# Antibody variants against the RRM domain of splicing factor SRSF6

The target is the RRM domain of human serine/arginine-rich splicing factor 6: YRLIVENLSSRCSWQDLKDFMRQAGEVTYADAHKERTNEGVIEFRSYSDMKRALDKLDGTEINGRNIRLIEDKP

The starting antibody Fv, with each chain numbered sequentially: VH: QITLKESGPTLVKPTQTLTLTCTFSGFSLTKSVKSVSWIRQPPGKALEWLASIFSNDRKYYNPSLKSRLTVTKDTSKNQVVLTMTNMDPVDTATYYCARLENGAFAYWGQGTLVTVSS VL: DIQMTQSPSSLSTSVGDRVTITCRASQDILSWLAWYQQKPGKAPKLLIYDATNLRSGVASRFSGSGSGTDFTFTISSLQPEDVATYFCQQDRDESYTFGQGTKLEIK

Computed backbone of the complex, before any changes:
């Protein structure tokens, strides 16, 4: 259950992103700036955790920038 | 309401170490990814970012000044401290602390002028 | 480092005139640019963030546009209280970089 994270500050590491997203649920994967600069990927163990992230964390501030969460549908 | 205020010496001799304290209120560096930054402005010149410290204790420094800068926080006192070593007359500037929001410095202290001279 | 080139360096114009100031980034900064107003002896005041977003409480005569490398700041009708120096600032990389400023005066 993957989300794409857009508007990710260049200062935000994958560890920072993982730690932030844990407030929505169990994170099983995180990366930042790997495929594209200022983007990241976060994966949750369950669909309900991913939906909680979309509902609660979209548009929230990390390292001074408001992120955008997009569901990565197969 | 968010406020920030700089304090420290206004006169420093060349080669001495400058220590400035930013005392802030209306937010905390304990639980969210918030930050305090130090920015200086020499008289009549552009703003220059120096350092930032975030609530997760991540620290960022202007690469051209990194060897001279240290930023720390005391979350129990709502304070951030900047230390700048080996001061020189070219470092004469107004020093600000500020808080980043939406990629921009939305809240500023009043600034403190630091003069470096014999 | 991403360099910000601001123009003009100074501008003198009349009350009621349209004022345009530009910033050019040395690299693509998306829309991650802010505009500030600074009066003598005062801290900068944030007017616009993310290139186009007017900060709450800022007069509607101020606006911003652009993306990528070229950005424009506009005052639609200059007022006497708008005499100040204006700066742009980018937040794309790990360093914050400011433009050199534009000093705005009334003729």
């Amino acid at each position: 259950y993957r989300l794409i994270v857009e508007n990710l500050s260049s200062r935000c590491s994958w560890q920072d992103l993982k730690d932030f997203m844990r407030q929505a649920g169990e994170v099983t994967y995180a990366d930042a700036h790997k495929e594209r600069t200022n983007e990241g990927v976060i994966e949750f163990r369950s669909y309900s955790d991913m939906k909680r992230a979309l509902d609660k964390l979209d548009g929230t501030e990390i390292n001074g920038r408001n992120i955008r969460l997009i569901e990565d549908k197969p | 309401q968010i406020t920030l205020k700089e304090s420290g010496p206004t006169l420093v001799k060349p080669t001495q170490t400058l220590t400035l304290t930013c005392t802030f209120s209306g937010f905390s560096l304990t639980k969210s990814v918030k930050s305090v930054s130090w920015i200086r402005q020499p008289p009549g010149k552009a703003l220059e970012w120096l350092a930032s410290i975030f609530s997760n204790d991540r620290k960022y420094y202007n690469p051209s000044l990194k060897s001279r800068l240290t930023v720390t926080k005391d979350t129990s006192k709502n304070q951030v401290v900047l230390t700048m070593t080996n001061m020189d007359p070219v470092d004469t500037a107004t020093y600000y602390c500020a808080r980043l929001e939406n990629g921009a410095f939305a809240y500023w202290g009043q600034g403190t002028l630091v003069t470096v001279s014999s | 480092d991403i360099q910000m080139t601001q123009s003009p360096s100074s501008l003198s114009t009349s009350v009621g005139d349209r004022v345009t100031i530009t910033c050019r980034a040395s690299q693509d900064i998306l829309s991650w640019l802010a505009w500030y107003q600074q009066k003598p002896g005062k801290a900068p005041k944030l007017l616009i963030y993310d290139a186009t977003n007017l900060r709450s409480g800022v007069a509607s005569r101020f606006s911003g546009s652009g993306s990528g490398t070229d950005f424009t700041f506009t005052i639609s009708s200059l007022q006497p209280e708008d005499v100040a120096t204006y700066f742009c600032q980018q937040d794309r990389d790990e360093s914050y970089t400011f433009g050199q400023g534009t000093k705005l005066e009334i003729k």

All structures and binding outcomes here are computed predictions, and none comes from an assay.

## Variant 1

Q: Does VL D50W favour or disfavour binding to the target?

A: It is predicted to disfavour binding, so the starting design remains the running best. VL D50, in CDR-L2, forms a salt bridge with target R65. Tryptophan is bulky and uncharged, and the variant cannot be placed reliably on the target, so the lost charge pair is only a likely explanation.

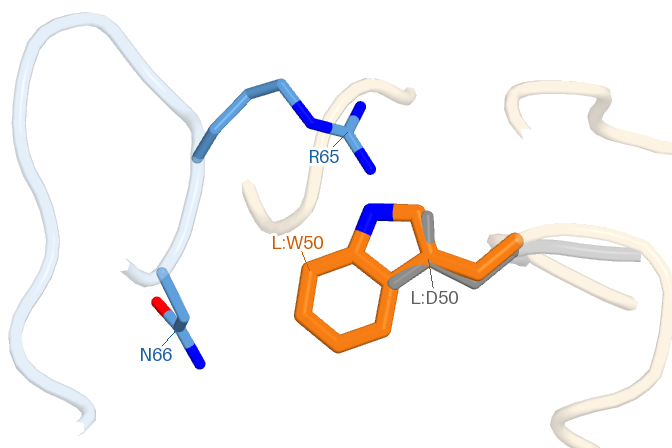
VL D50W laid onto the earlier pose near target R65 and N66, with the old side chain gray, the new one orange and target residues blue. Only one of the repeated predictions is pictured each time, with dashes for its possible hydrogen bonds; some don't hold up in repeat predictions, and the text doesn't count them.

## Variant 2

Q: With VH V33R, F54Y and R58D together, is binding stronger or weaker?

A: Weaker, by prediction. VH V33 in CDR-H1 rests against target N63. In CDR-H2, VH F54 lies against target R11 and N63, while VH R58 hydrogen-bonds to target S13 and pairs with D16. No dependable pose emerges. An aspartate facing target D16 may be repelled, but no swap can be blamed individually.

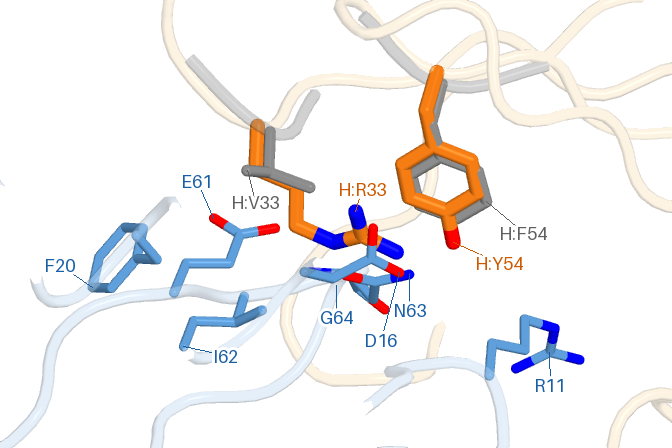
VH V33R and F54Y laid onto the earlier pose, near target R11, F20 and N63.

## Variant 3

Q: Is combining VH K34I, VH R58D and VL E94D neutral for binding?

A: No, it is predicted to be detrimental. The VH swaps remove two salt-bridging side chains: K34 in CDR-H1 pairs with target E61, and R58 with target D16. VL E94, in CDR-L3, bonds to target R11 through its backbone, which aspartate could also do. The lost positive charges are plausible causes, though the new geometry is uncertain.

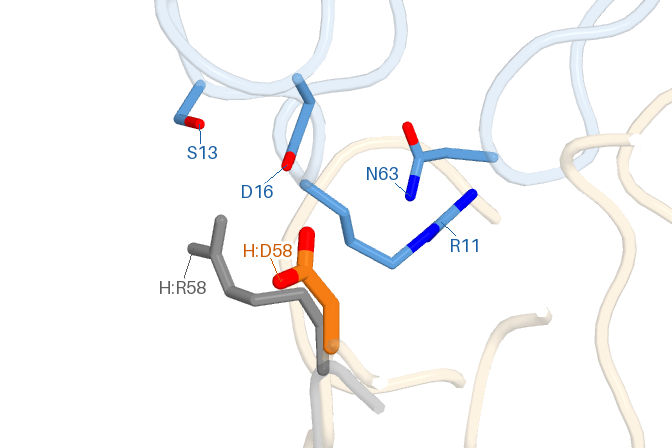
VH R58D with target R11, S13, D16 and N63.

## Variant 4

Q: Is binding better after VL D91G, R92A and Y96F, or not?

A: It is predicted to be worse. In CDR-L3, VL D91 forms salt bridges with target R11 and R65, VL R92 hydrogen-bonds to target N38, and VL Y96 to target R11. The swaps strip away all these polar groups, and the unsettled pose cannot show which loss matters.

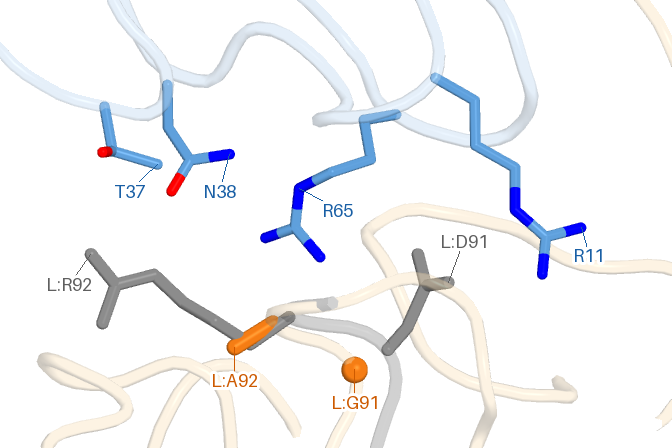
VL R92A and D91G with target R11, T37, N38 and R65.

## Variant 5

Q: Does VL W32Q work for or against binding?

A: Against it, in the prediction. VL W32, in CDR-L1, lays its broad ring against target N7, N38 and R65. Glutamine probably cannot cover the same surface, although there is no trustworthy pose to confirm this.

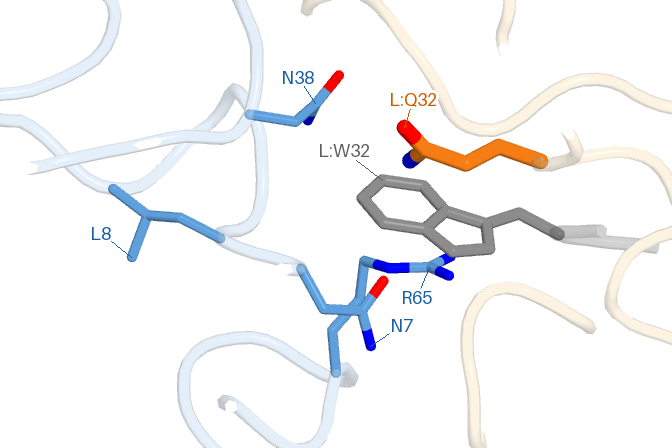
VL W32Q with target N7, L8, N38 and R65.

## Variant 6

Q: Which word fits binding after VH V33Q: stronger or weaker?

A: Stronger, as computed, and this variant becomes the running best. Valine touches only target N63. Glutamine reaches target F20, E61 and I62 and hydrogen-bonds to the backbone of N63, so its length and amide tip seem to suit this partly hydrophobic patch. In CDR-H3, the backbone of VH N102 also gains a hydrogen bond to target E61.

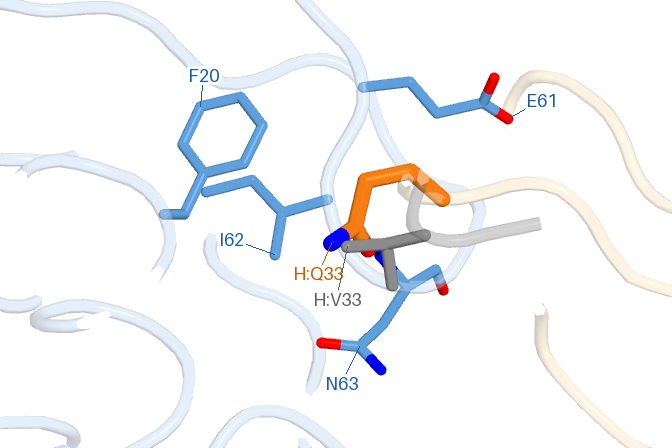
VH V33Q with target F20, E61, I62 and N63.

## Variant 7

Q: Is VH R58F a neutral change as far as binding goes?

A: No, predicted binding suffers. Phenylalanine still touches target D16 but cannot form arginine's salt bridge, which probably leaves the carboxylate short of a polar partner. The recently gained hydrogen bonds from VH Q33 and N102 also disappear.

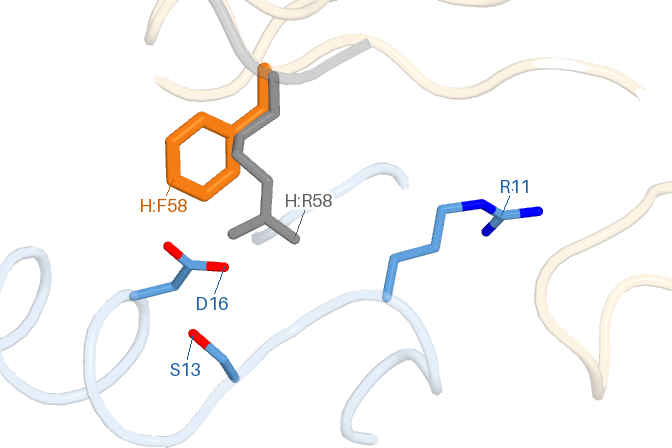
VH R58F with target R11, S13 and D16.

## Variant 8

Q: Does binding improve with VL W32F, or not?

A: No, it is expected to worsen. Phenylalanine is aromatic, but offers target N7, N38 and R65 a smaller face than tryptophan does. The variant has no reliable pose, yet its outcome suggests that aromatic character alone is insufficient here.

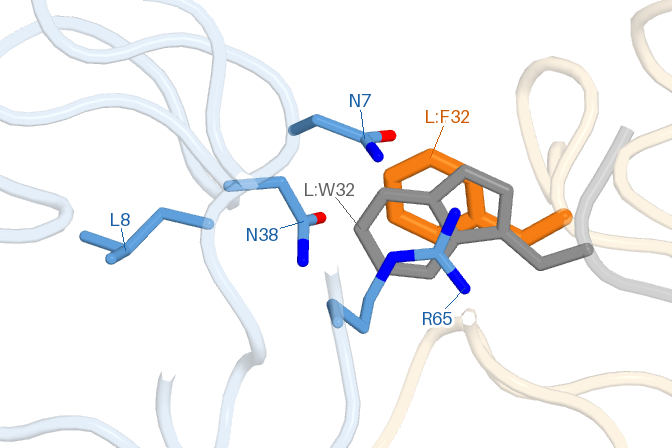
VL W32F with target N7, L8, N38 and R65.

## Variant 9

Q: Do VH R58Y, VL D91Q and VL D93G together favour or disfavour binding?

A: They strongly disfavour it in the prediction. The swaps remove the charges that pair VH R58 with target D16 and VL D91 with target R11 and R65. VL D93 bonds to target R11 through its backbone, which glycine may loosen. With the new contacts uncertain, these effects cannot be separated.

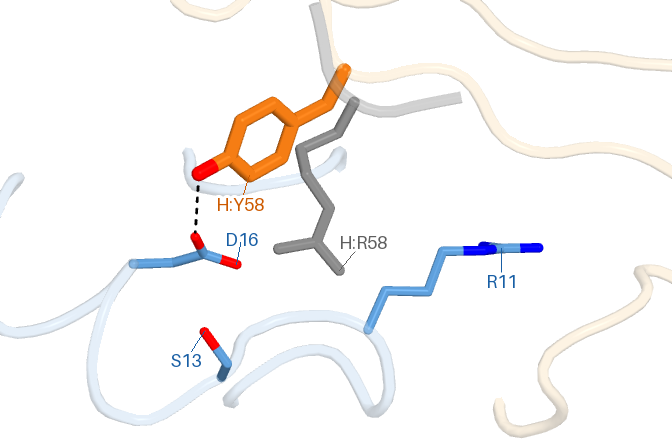
VH R58Y with target R11, S13 and D16.

## Variant 10

Q: Is binding stronger or weaker with VL D91Q alone?

A: Far weaker, by prediction. Aspartate here pairs with both target R11 and R65, and neutral glutamine cannot offset their positive charges. No convincing pose is found, but the lost charge is the likely cause, and this swap could account for much of the previous variant's drop.

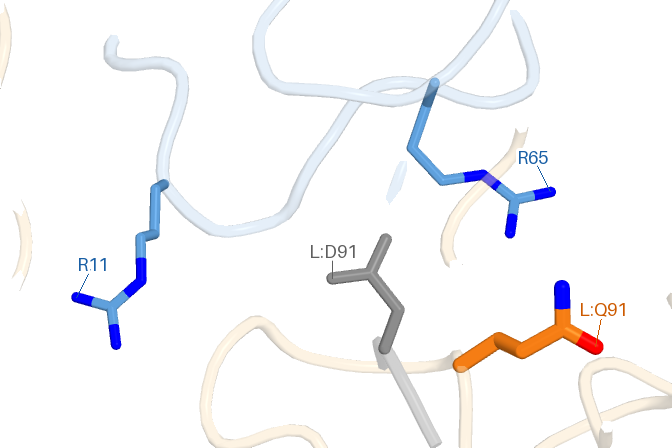
VL D91Q with target R11 and R65.

## Variant 11

Q: Does VL R92L leave binding unchanged?

A: No, it is predicted to be highly detrimental. VL R92 hydrogen-bonds to target S10 through its backbone and to target N38 through its side chain. Leucine could keep only the backbone bond and may fit these polar surroundings poorly, though its placement is unresolved.

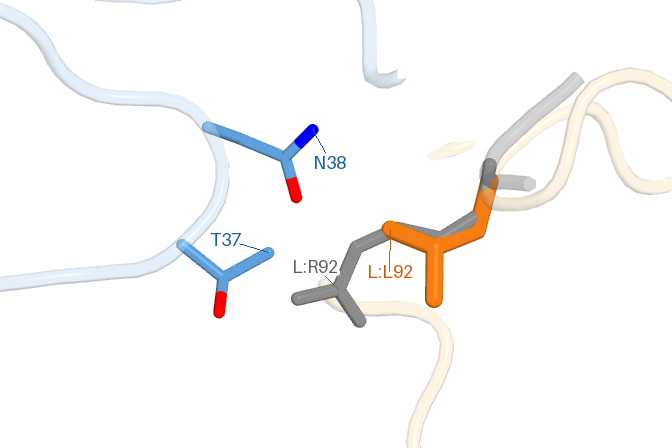
VL R92L with target T37 and N38.

## Variant 12

Q: Is binding better after VL W32Y, or not?

A: Modelled binding is worse. Tyrosine keeps the contacts with target N7, N38 and R65 and adds a hydrogen bond to N7, so local contacts do not explain the result. Elsewhere, VH Q33 and N102 lose their hydrogen bonds to target N63 and E61, perhaps because the smaller ring shifts how the antibody sits.

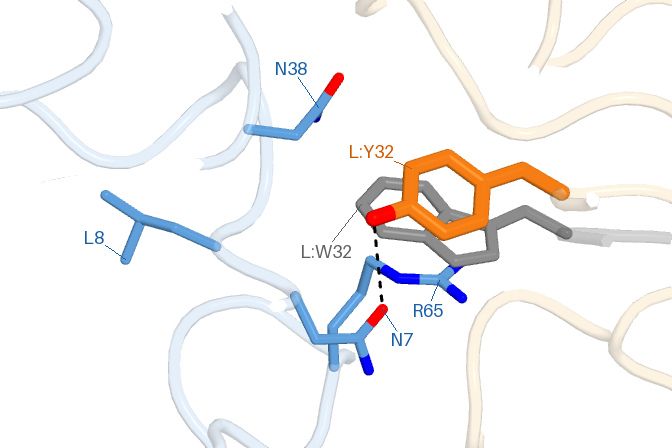
VL W32Y with target N7, L8, N38 and R65.

## Variant 13

Q: Do VH R58A, VL L30T and VL W32E help or hinder binding?

A: They are predicted to hinder it greatly, and no clear pose results. VL L30, in CDR-L1, has no stable target contact to lose. The other swaps remove the salt bridge to target D16 and the ring covering target N7, N38 and R65. Earlier single swaps make the loss of VL W32 a likely contributor.

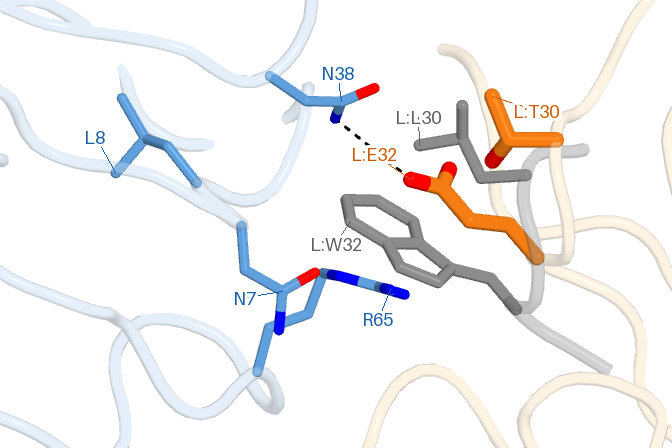
VL W32E and L30T with target N7, L8, N38 and R65.

## Variant 14

Q: Stronger or weaker: which describes binding with VL Y96F alone?

A: Stronger, as predicted, and the swap joins VH V33Q in the running best. The ring stays against target R11 but gives up its hydrogen bond. VH F54 gains contact with target R11, and VH N102 settles against target N66 while losing its bond to E61. Improved packing may outweigh the lost bonds. This also points to VL D91G or R92A as the trouble in variant 4.

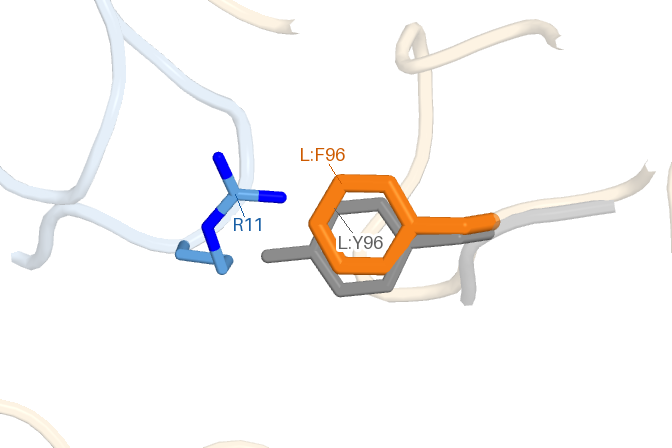
VL Y96F with target R11.

## Variant 15

Q: Is the combination of VH R58N, VL L30H and VL F96L neutral for binding?

A: No, it is predicted to be beneficial, and all three swaps enter the running best. VH N58 replaces the salt bridge to target D16 with a hydrogen bond. VL H30 hydrogen-bonds to target N38, which leucine only grazes, while VL L96 keeps little contact with target R11. VH F54 takes over from VH L100 against target G64. The new polar contacts may drive the gain, but no swap is tested alone.

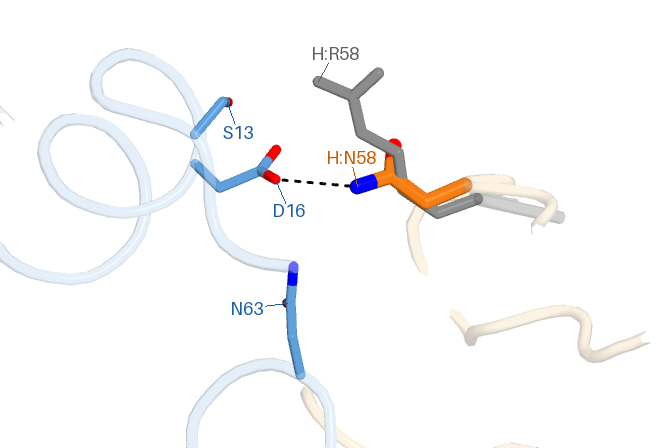
VH R58N with target S13, D16 and N63.

## Variant 16

Q: Is binding better after VL W32F, T52D and R92Y, or not?

A: It is predicted to be far worse, so the running best stands. VL F32 retains tryptophan's partners, and VL position 52, in CDR-L2, has no lasting target contact either way. VL Y92 keeps the backbone bond to target S10 but trades the hydrogen bond with N38 for contact with T37.

Among other shifts, VH Q33 loses its hold on target E61 and N63. Target E61 gains a salt bridge with VH K34 but also lies near the like charge of VH E101. Earlier variants cast suspicion on VL positions 32 and 92.

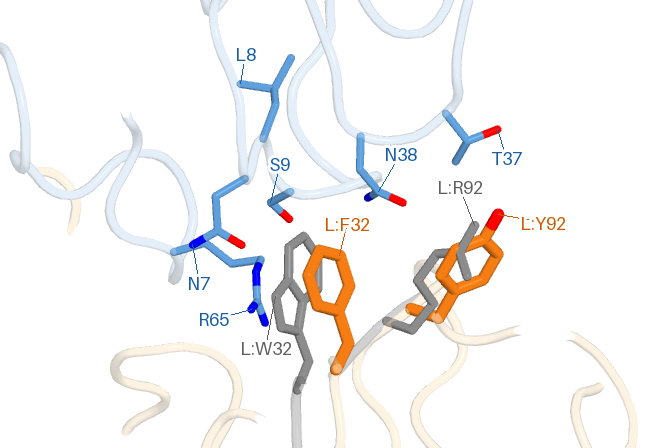
VL W32F and R92Y with target N7, T37, N38 and R65.

## What the target wants

The overall best is variant 15, carrying VH V33Q and R58N with VL L30H and Y96L: VH: QITLKESGPTLVKPTQTLTLTCTFSGFSLTKSQKSVSWIRQPPGKALEWLASIFSNDNKYYNPSLKSRLTVTKDTSKNQVVLTMTNMDPVDTATYYCARLENGAFAYWGQGTLVTVSS VL: DIQMTQSPSSLSTSVGDRVTITCRASQDIHSWLAWYQQKPGKAPKLLIYDATNLRSGVASRFSGSGSGTDFTFTISSLQPEDVATYFCQQDRDESLTFGQGTKLEIK

Its predicted binding is far better than that of the starting design, and its interface is modelled with moderate confidence.

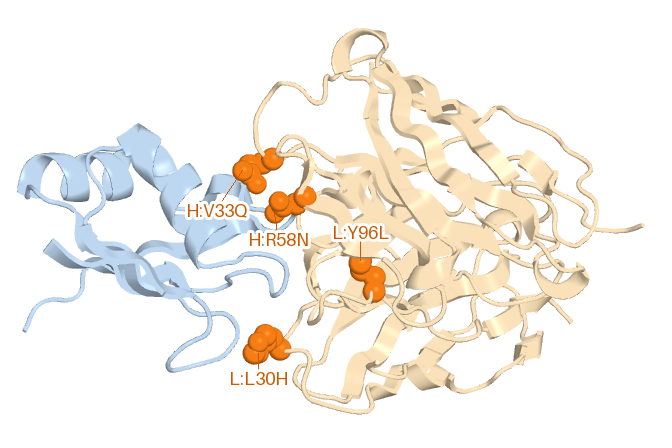
The whole final complex, with the target pale blue, the binder pale orange and side chains that differ from the start as orange spheres.

The predictions favour aspartates facing the target's arginines: VL D91 for R11 and R65, and VL D50 for R65. They also favour tryptophan at VL 32 and arginine at VL 92, both engaging target N38. VH F54 and Y60 supply rings against target R11, while the backbones of VH N102 and G103 bond to target G64, though none of these four is tested alone.

Glutamine is preferred to valine at VH 33, where it spans target F20 and E61 to N63. VL 96 does well with a nonpolar side chain. Hydrogen-bond donors appear to suit VH 58, facing target D16, and VL 30, facing target N38, although the support for asparagine and histidine comes from a combined change.

The predictions argue against removing either key VL aspartate, shrinking VL W32 even to another aromatic, putting leucine at VL 92, or facing target D16 with an aromatic ring or, probably, another acid.